A nanobody against a putative acetyltransferase from Clostridium

The starting design is a 116-residue nanobody that sits across several strands and adjoining loops of its target, a putative acetyltransferase from Clostridium.

Target sequence: MVNLKEGNHKFYLGDNEEDMKAVVTYVDGGEDTIILNHTYVSKELRGQNIGAQLVKKVVDFARENDKKVIPQCWFAEDEFNAHKEYQDVLYK

Starting design: QLQLVESGGGLVQAGGSLRLSCTASGSTYIMGWFRQGPGKEREFVAVIRVSDGSAYYVDSVKGRFTISRDNAKNTLYLQMNSLKSEDTAVYYCAALGGPLDTKFYWGKGTRVTVSS

Co-folded model of the target and the binder:
Amino acid sequence: MVNLKEGNHKFYLGDNEEDMKAVVTYVDGGEDTIILNHTYVSKELRGQNIGAQLVKKVVDFARENDKKVIPQCWFAEDEFNAHKEYQDVLYK
Amino acid sequence: QLQLVESGGGLVQAGGSLRLSCTASGSTYIMGWFRQGPGKEREFVAVIRVSDGSAYYVDSVKGRFTISRDNAKNTLYLQMNSLKSEDTAVYYCAALGGPLDTKFYWGKGTRVTVSS
């Protein structure tokens, strides 16, 4: 498990928000809803399951804050489809 | 500042169809539709990623609504078929200009009324 930092509407791996090697972003989609709108993993970090950890971080954040998630990127949607334990925070 | 202008709302009988449009004034990354029914909070309907057309829908509209874009016109569409009274709402176009935006830009909305 890599140590992800929290930024403004994002979780990331990198020195700071101006030098991110991997990131997941979200936007507010309503009072109790967030839209996971972007995931990115730099080429040198691919193959290390970092994308899955980014999505999990958003899932955990949503649980902790009583939010539901709309997975608006294909990677995030695939992760939600593959993980029954994420269904408690999936916006329906 | 990104501006969004919706059109296509109106009165339609249950079982009917409508097509909503939304034209954006600048670059878009993600566009979508939200709606606010009488006495309800604004809720998500559908969203589409501009780069590849991938879309996500709320379960209640799957199979009835189709979100799409005309990239040349920078215009978002919502084709609404098999309309139900529960679909009555003001429909809002929403957009992000880039992947790091933290808030949607919003249109003023277009009213859809579905009568029985």

The binder's L96 and F104 rest on target V27, while its Y29, I30 and P99 gather around target N37 and H38. Binder F44, Y56 and V58 cover a patch formed by target I70, P71 and Y91. Numbering runs sequentially along each chain and follows no antibody scheme.

Every structure here, and every gain, loss or lack of change, is computed rather than measured. Each round makes substitutions in the best design so far, called the parent sequence, and is compared with it.

1. Binder Y56 lies against target I70 and P71 and hydrogen-bonds to the backbone of target Y91. Does Y56V damage binding? Result: It doesn't; predicted binding is stable, and the parent sequence stays. Valine keeps only the contact with target I70, which suggests that the ring and its hydrogen bond are dispensable here.

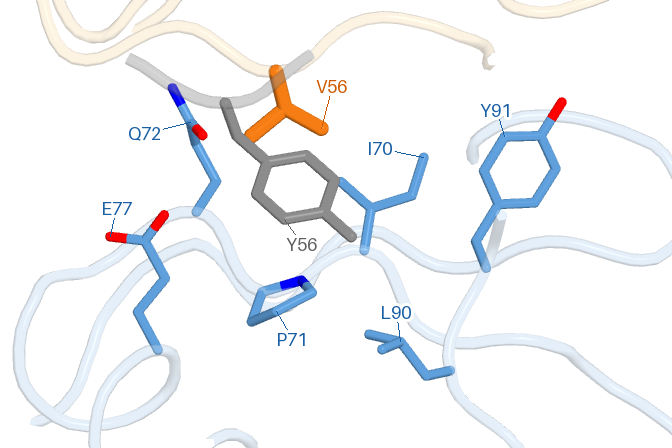
Binder Y56V is shown with the old side chain in gray, the new one in orange, and target residues including I70, P71 and Y91 in blue. These views use one predicted model apiece and draw its polar contacts as dashes; some don't hold up in repeat predictions, and the text doesn't count them.

2. Binder S54 just grazes target Q72, as binder K103 does target V27. Is S54R with K103E predicted to strengthen or weaken binding? Result: Neither; predicted binding stays about the same, and neither substitution is kept. R54 hydrogen-bonds through its backbone to target Q72, leans on W74 and forms a salt bridge with E77, while binder E103 remains peripheral. An exposed salt bridge may only repay the cost of taking its charges out of water.

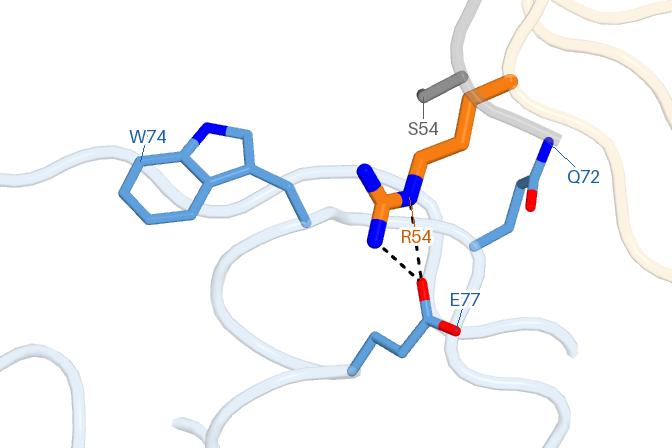
Binder S54R is shown with target Q72, W74 and E77.

3. Binder L100 makes only glancing contact with target T25. Can we make L100N without losing binding? Result: Yes, binding is expected to hold steady, and the parent sequence is unchanged. Asparagine finds no lasting partner, and binder I30 slips off target N37. The leucine apparently contributes little.

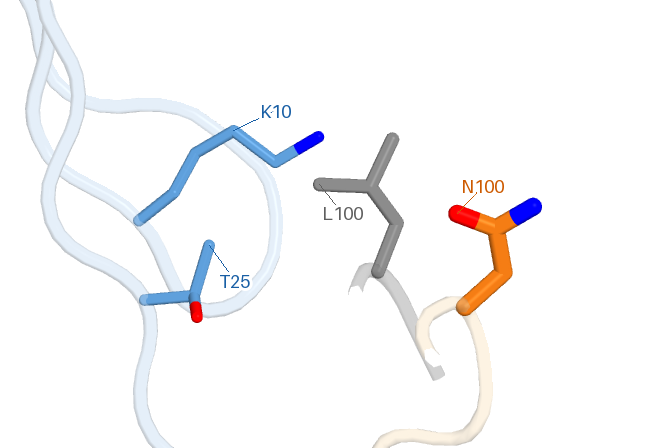
Binder L100N is shown with target K10 and T25.

4. Binder A55 has no settled contact with the target, and L100 still only skims target T25. What is the expected affinity change for A55T with L100Y? Result: A predicted increase, and both enter the parent sequence. Y100 spreads over target K10, M20, T25 and H38, binder T55 brushes target Q72, and binder F44 now reaches target I35. The broad aromatic ring is a plausible source of the gain, but this round cannot separate the substitutions.

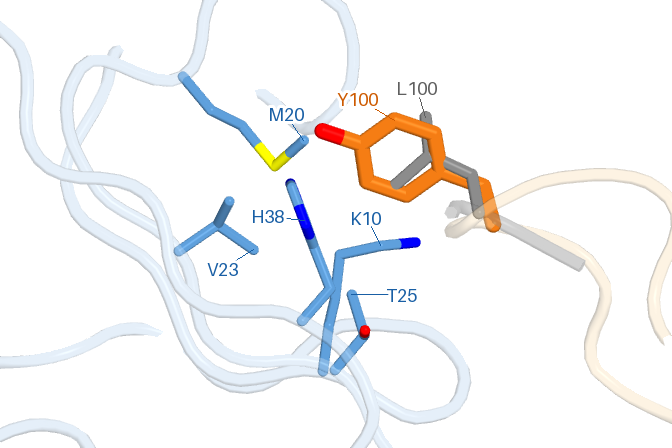
Binder L100Y is shown with target K10, M20, V23, T25 and H38.

5. Binder Y29 hydrogen-bonds to target H38 and the backbone of N37, and binder T102 rests on target H9. Does Y29N with T102Y damage binding? Result: It does; predicted binding suffers badly, and the pair is dropped. The variant cannot be placed reliably on the target, so its contacts are unknown. Asparagine may be too short to replace Y29, or tyrosine too large at 102.

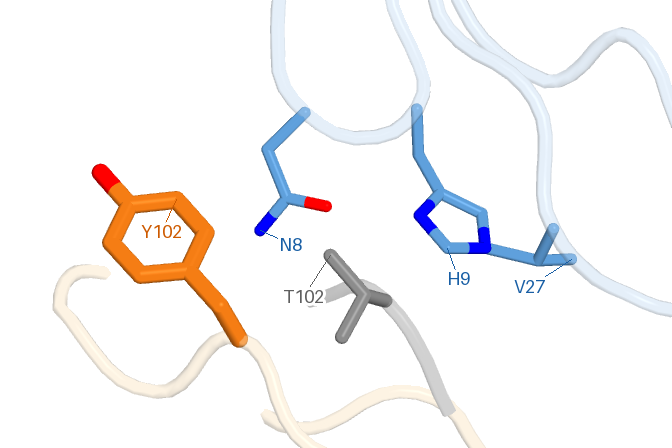
Binder T102Y, overlaid on the parent's pose, is shown with target N8, H9 and V27.

6. Binder I30 starts out against target N37. Is I30L predicted to strengthen or weaken binding? Result: It is predicted to strengthen it, and L30 joins the parent sequence. The leucine lies against target Q72 instead. Since the two side chains are the same size, the benefit probably comes from shape, with the branch point one carbon farther from the backbone.

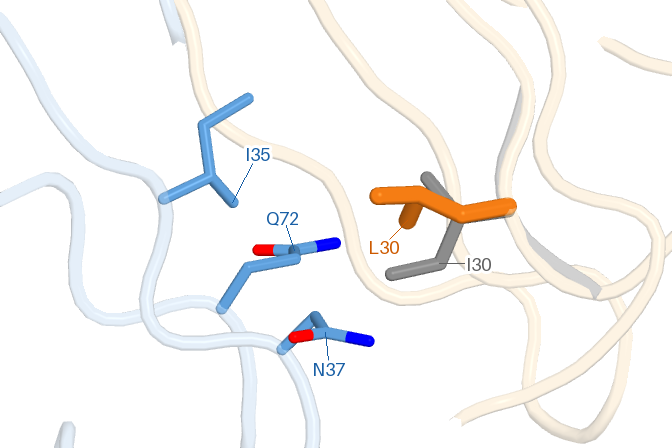
Binder I30L is shown with target I35, N37 and Q72.

7. Binder S54 now hydrogen-bonds through its backbone to target Q72. Can we make S54R alone without losing binding? Result: Yes, modelled binding holds steady, though the substitution is not adopted. Arginine keeps that bond and again adds packing on target W74 and a salt bridge to E77. As in round 2, additional contacts need not mean a better design.

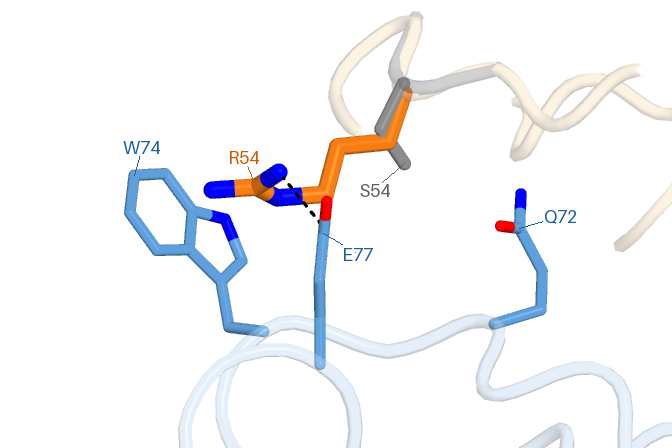
Binder S54R is drawn beside target Q72, W74 and E77.

8. Binder L30 sits against target Q72, and binder D52 lightly touches target W74. What is the expected affinity change for L30F with D52I? Result: A large predicted decrease, so the parent sequence stands. F30 contacts target I35, N37 and Q72, binder F44 loses target I35, and binder I52 remains marginal. The new ring may crowd out F44, or isoleucine may be poorly suited to a spot with so little to cover; either substitution could be responsible.

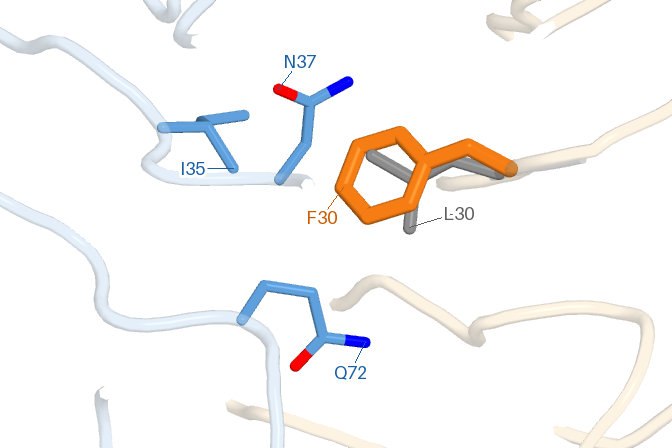
Binder L30F is shown with target I35, N37 and Q72.

9. Binder Y56 still covers target I70 and P71 and bonds to the backbone of Y91. Does Y56W damage binding? Result: It does; predicted binding falls sharply, and tyrosine stays. Tryptophan touches target I70, P71 and L90, but the hydrogen bond goes, and binder F44 parts from target I35. Valine gives up the same bond harmlessly in round 1, so excess bulk is the likelier cause.

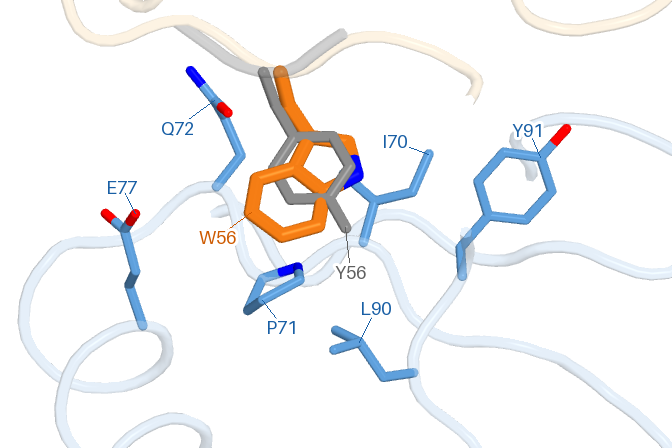
Binder Y56W is shown with target I70, P71, L90 and Y91.

10. The backbone of binder S54 bonds to target Q72, and binder Y100 lies across target M20, T25 and H38. Is S54R with Y100A predicted to strengthen or weaken binding? Result: It is predicted to weaken it greatly, and neither is kept. R54 makes its familiar contacts, but A100 has no stable partner. Binder Y29 also loses its hydrogen bonds to target N37 and H38, and binder F44 leaves target I35. Because S54R alone is neutral in this parent sequence, the loss points to Y100, whose ring may also steady the surrounding interface.

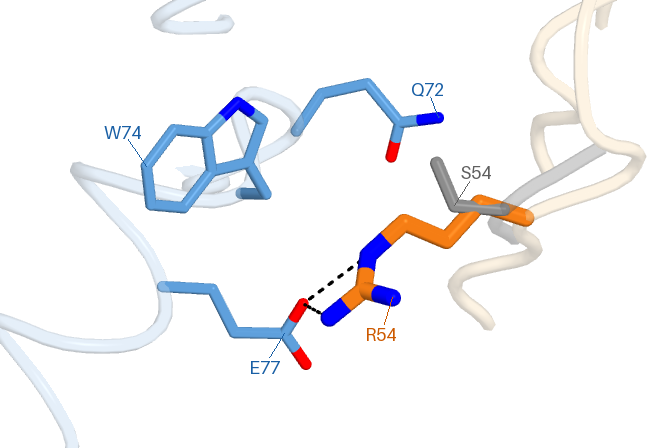
Binder S54R appears with target Q72, W74 and E77.

11. Binder P99 rests on target H38, and its backbone hydrogen-bonds to target T25 and N37. Can we make P99N without losing binding? Result: No, binding is predicted to drop, so proline stays. Asparagine keeps the T25 bond and the H38 packing and adds a hydrogen bond to H38, but loses the bond to N37. Proline's rigidity probably holds the loop in a useful shape.

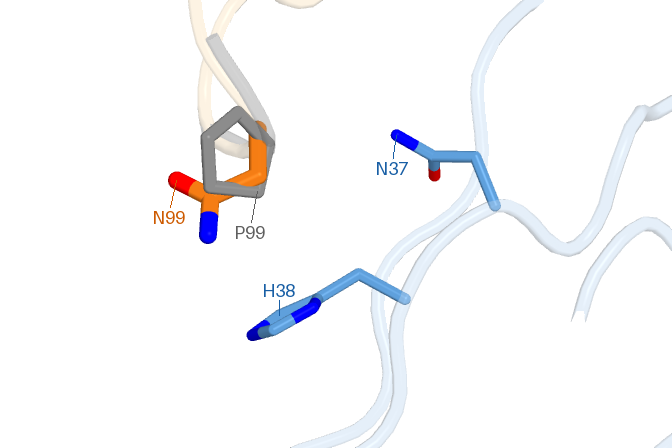
Binder P99N is shown with target N37 and H38.

12. Binder R49 hydrogen-bonds to the backbone of target Q72. What is the expected affinity change for R49T? Result: A computed increase, and T49 enters the parent sequence. Threonine bonds to the Q72 side chain, and binder S54 gains a bond to that glutamine too, although binder L30 loses touch with it. A short hydroxyl-bearing residue may let this polar cluster settle better than a long, flexible arginine does.

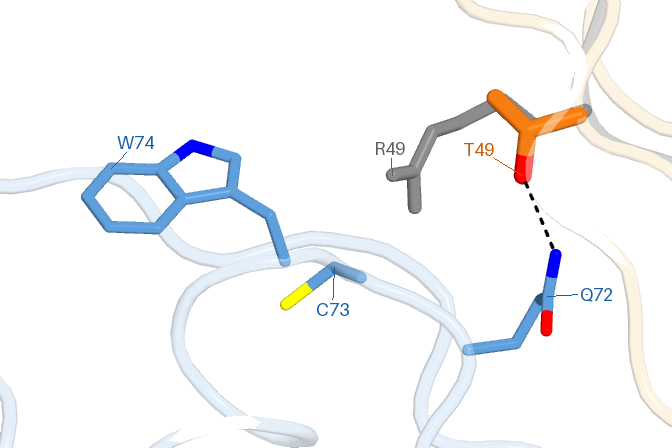
Binder R49T is shown with target Q72, C73 and W74.

13. Binder L96 presses on target V27, and binder F104 on target V27 and I35. Does L96T with F104R damage binding? Result: It does; predicted binding suffers severely, and the pair is discarded. No trustworthy bound arrangement emerges, so there are no new contacts to read. A polar side chain and a charged one are probably poor partners for this hydrophobic patch, though their separate effects are unknown.

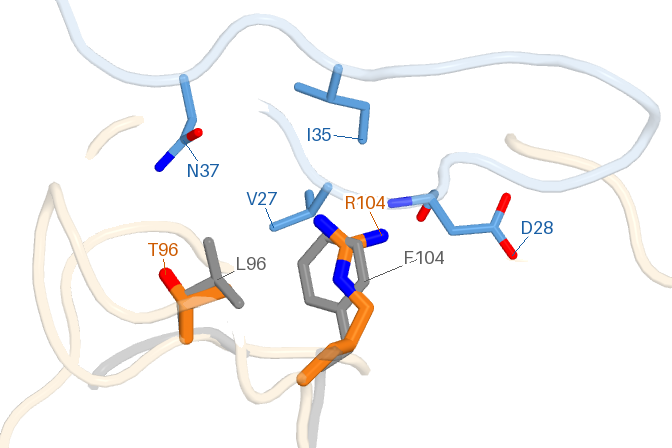
Binder L96T and F104R, overlaid on the parent's pose, are shown with target V27, D28, I35 and N37.

14. Binder V47 leans on target Q72. Is V47S predicted to strengthen or weaken binding? Result: Neither; predicted binding is about the same, and valine stays. Serine hydrogen-bonds to Q72, binder L30 regains contact with it, and a bond from binder S54 shifts from its side chain to its backbone. Binder Y29 also settles against target H38. Packing and hydrogen bonding seem to trade about evenly here.

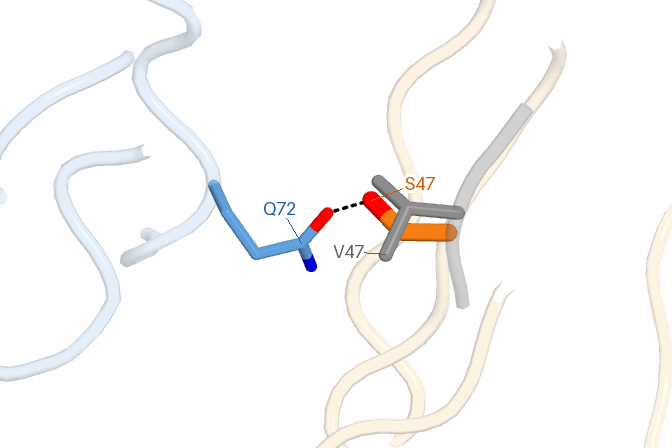
Binder V47S is shown with target Q72.

15. Binder Y29 lies against target N37 and bonds to its backbone and to H38, while binder L96 meets target V27. Can we make Y29A with L96V without losing binding? Result: No, predicted binding drops steeply, and the parent sequence is retained. A29 has no persistent contact, V96 scarcely reaches target V27, and binder P99 loses its backbone bonds to target T25 and N37. Both replacements appear too short, but the loss cannot be assigned to either alone.

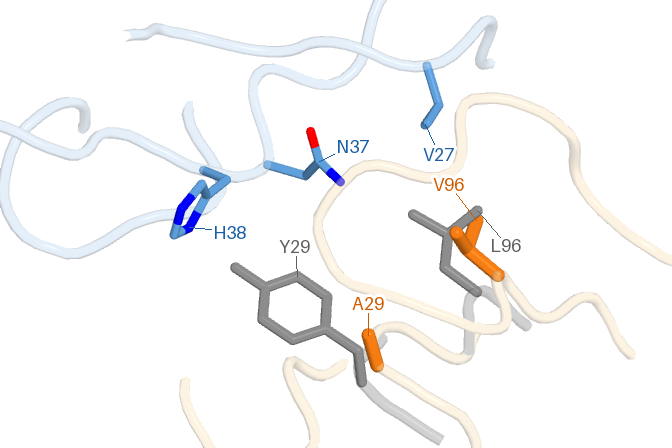
Binder Y29A and L96V are shown with target V27, N37 and H38.

16. Binder F104 spans target V27 and I35. What is the expected affinity change for F104I? Result: A large predicted decrease, so phenylalanine stays. Isoleucine reaches only V27, and binder F44 also loses target I35. Being hydrophobic is apparently not enough at this position; the reach and flat face of the ring seem to matter.

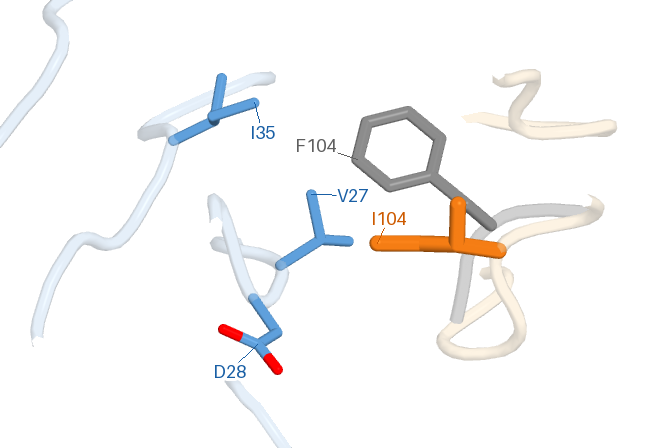
Binder F104I is shown with target V27, D28 and I35.

The best design overall carries I30L, R49T, A55T and L100Y. It is predicted to bind far better than the starting design, and its interface is modelled with confidence.

Final design: QLQLVESGGGLVQAGGSLRLSCTASGSTYLMGWFRQGPGKEREFVAVITVSDGSTYYVDSVKGRFTISRDNAKNTLYLQMNSLKSEDTAVYYCAALGGPYDTKFYWGKGTRVTVSS

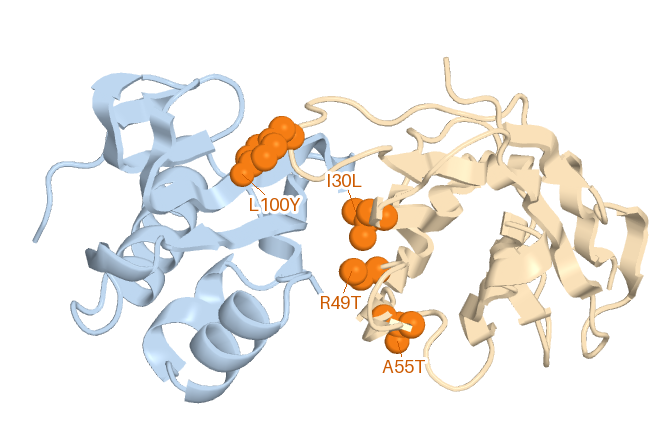
The whole final complex is shown with the target in pale blue, the binder in pale orange and the side chains that differ from the start as orange spheres.

So what does this target want from a binder? The predictions favor aromatic rings over its strands: binder Y100 on target M20, T25 and H38, and binder F104 on target V27 and I35. They also favor proline at binder 99, beside target H38. Binder Y29 and L96 look worth keeping, although each is changed only alongside another substitution. Contact between binder F44 and target I35 disappears in several of the poorest variants, so it may mark a well-seated interface.

Around target Q72, the predictions favor leucine at binder 30 and a short, polar threonine at 49, while 47 accepts valine or serine. Binder 56 tolerates tyrosine or the smaller valine, and a salt bridge from binder 54 to target E77 brings no predicted benefit. The changes to avoid, by these predictions, are removing the ring at 100 or 104, loosening the loop at 99 and placing tryptophan at 56. With less certainty, the same goes for enlarging 30, shortening 29 or 96, and facing the target's V27 and I35 with polar or charged side chains.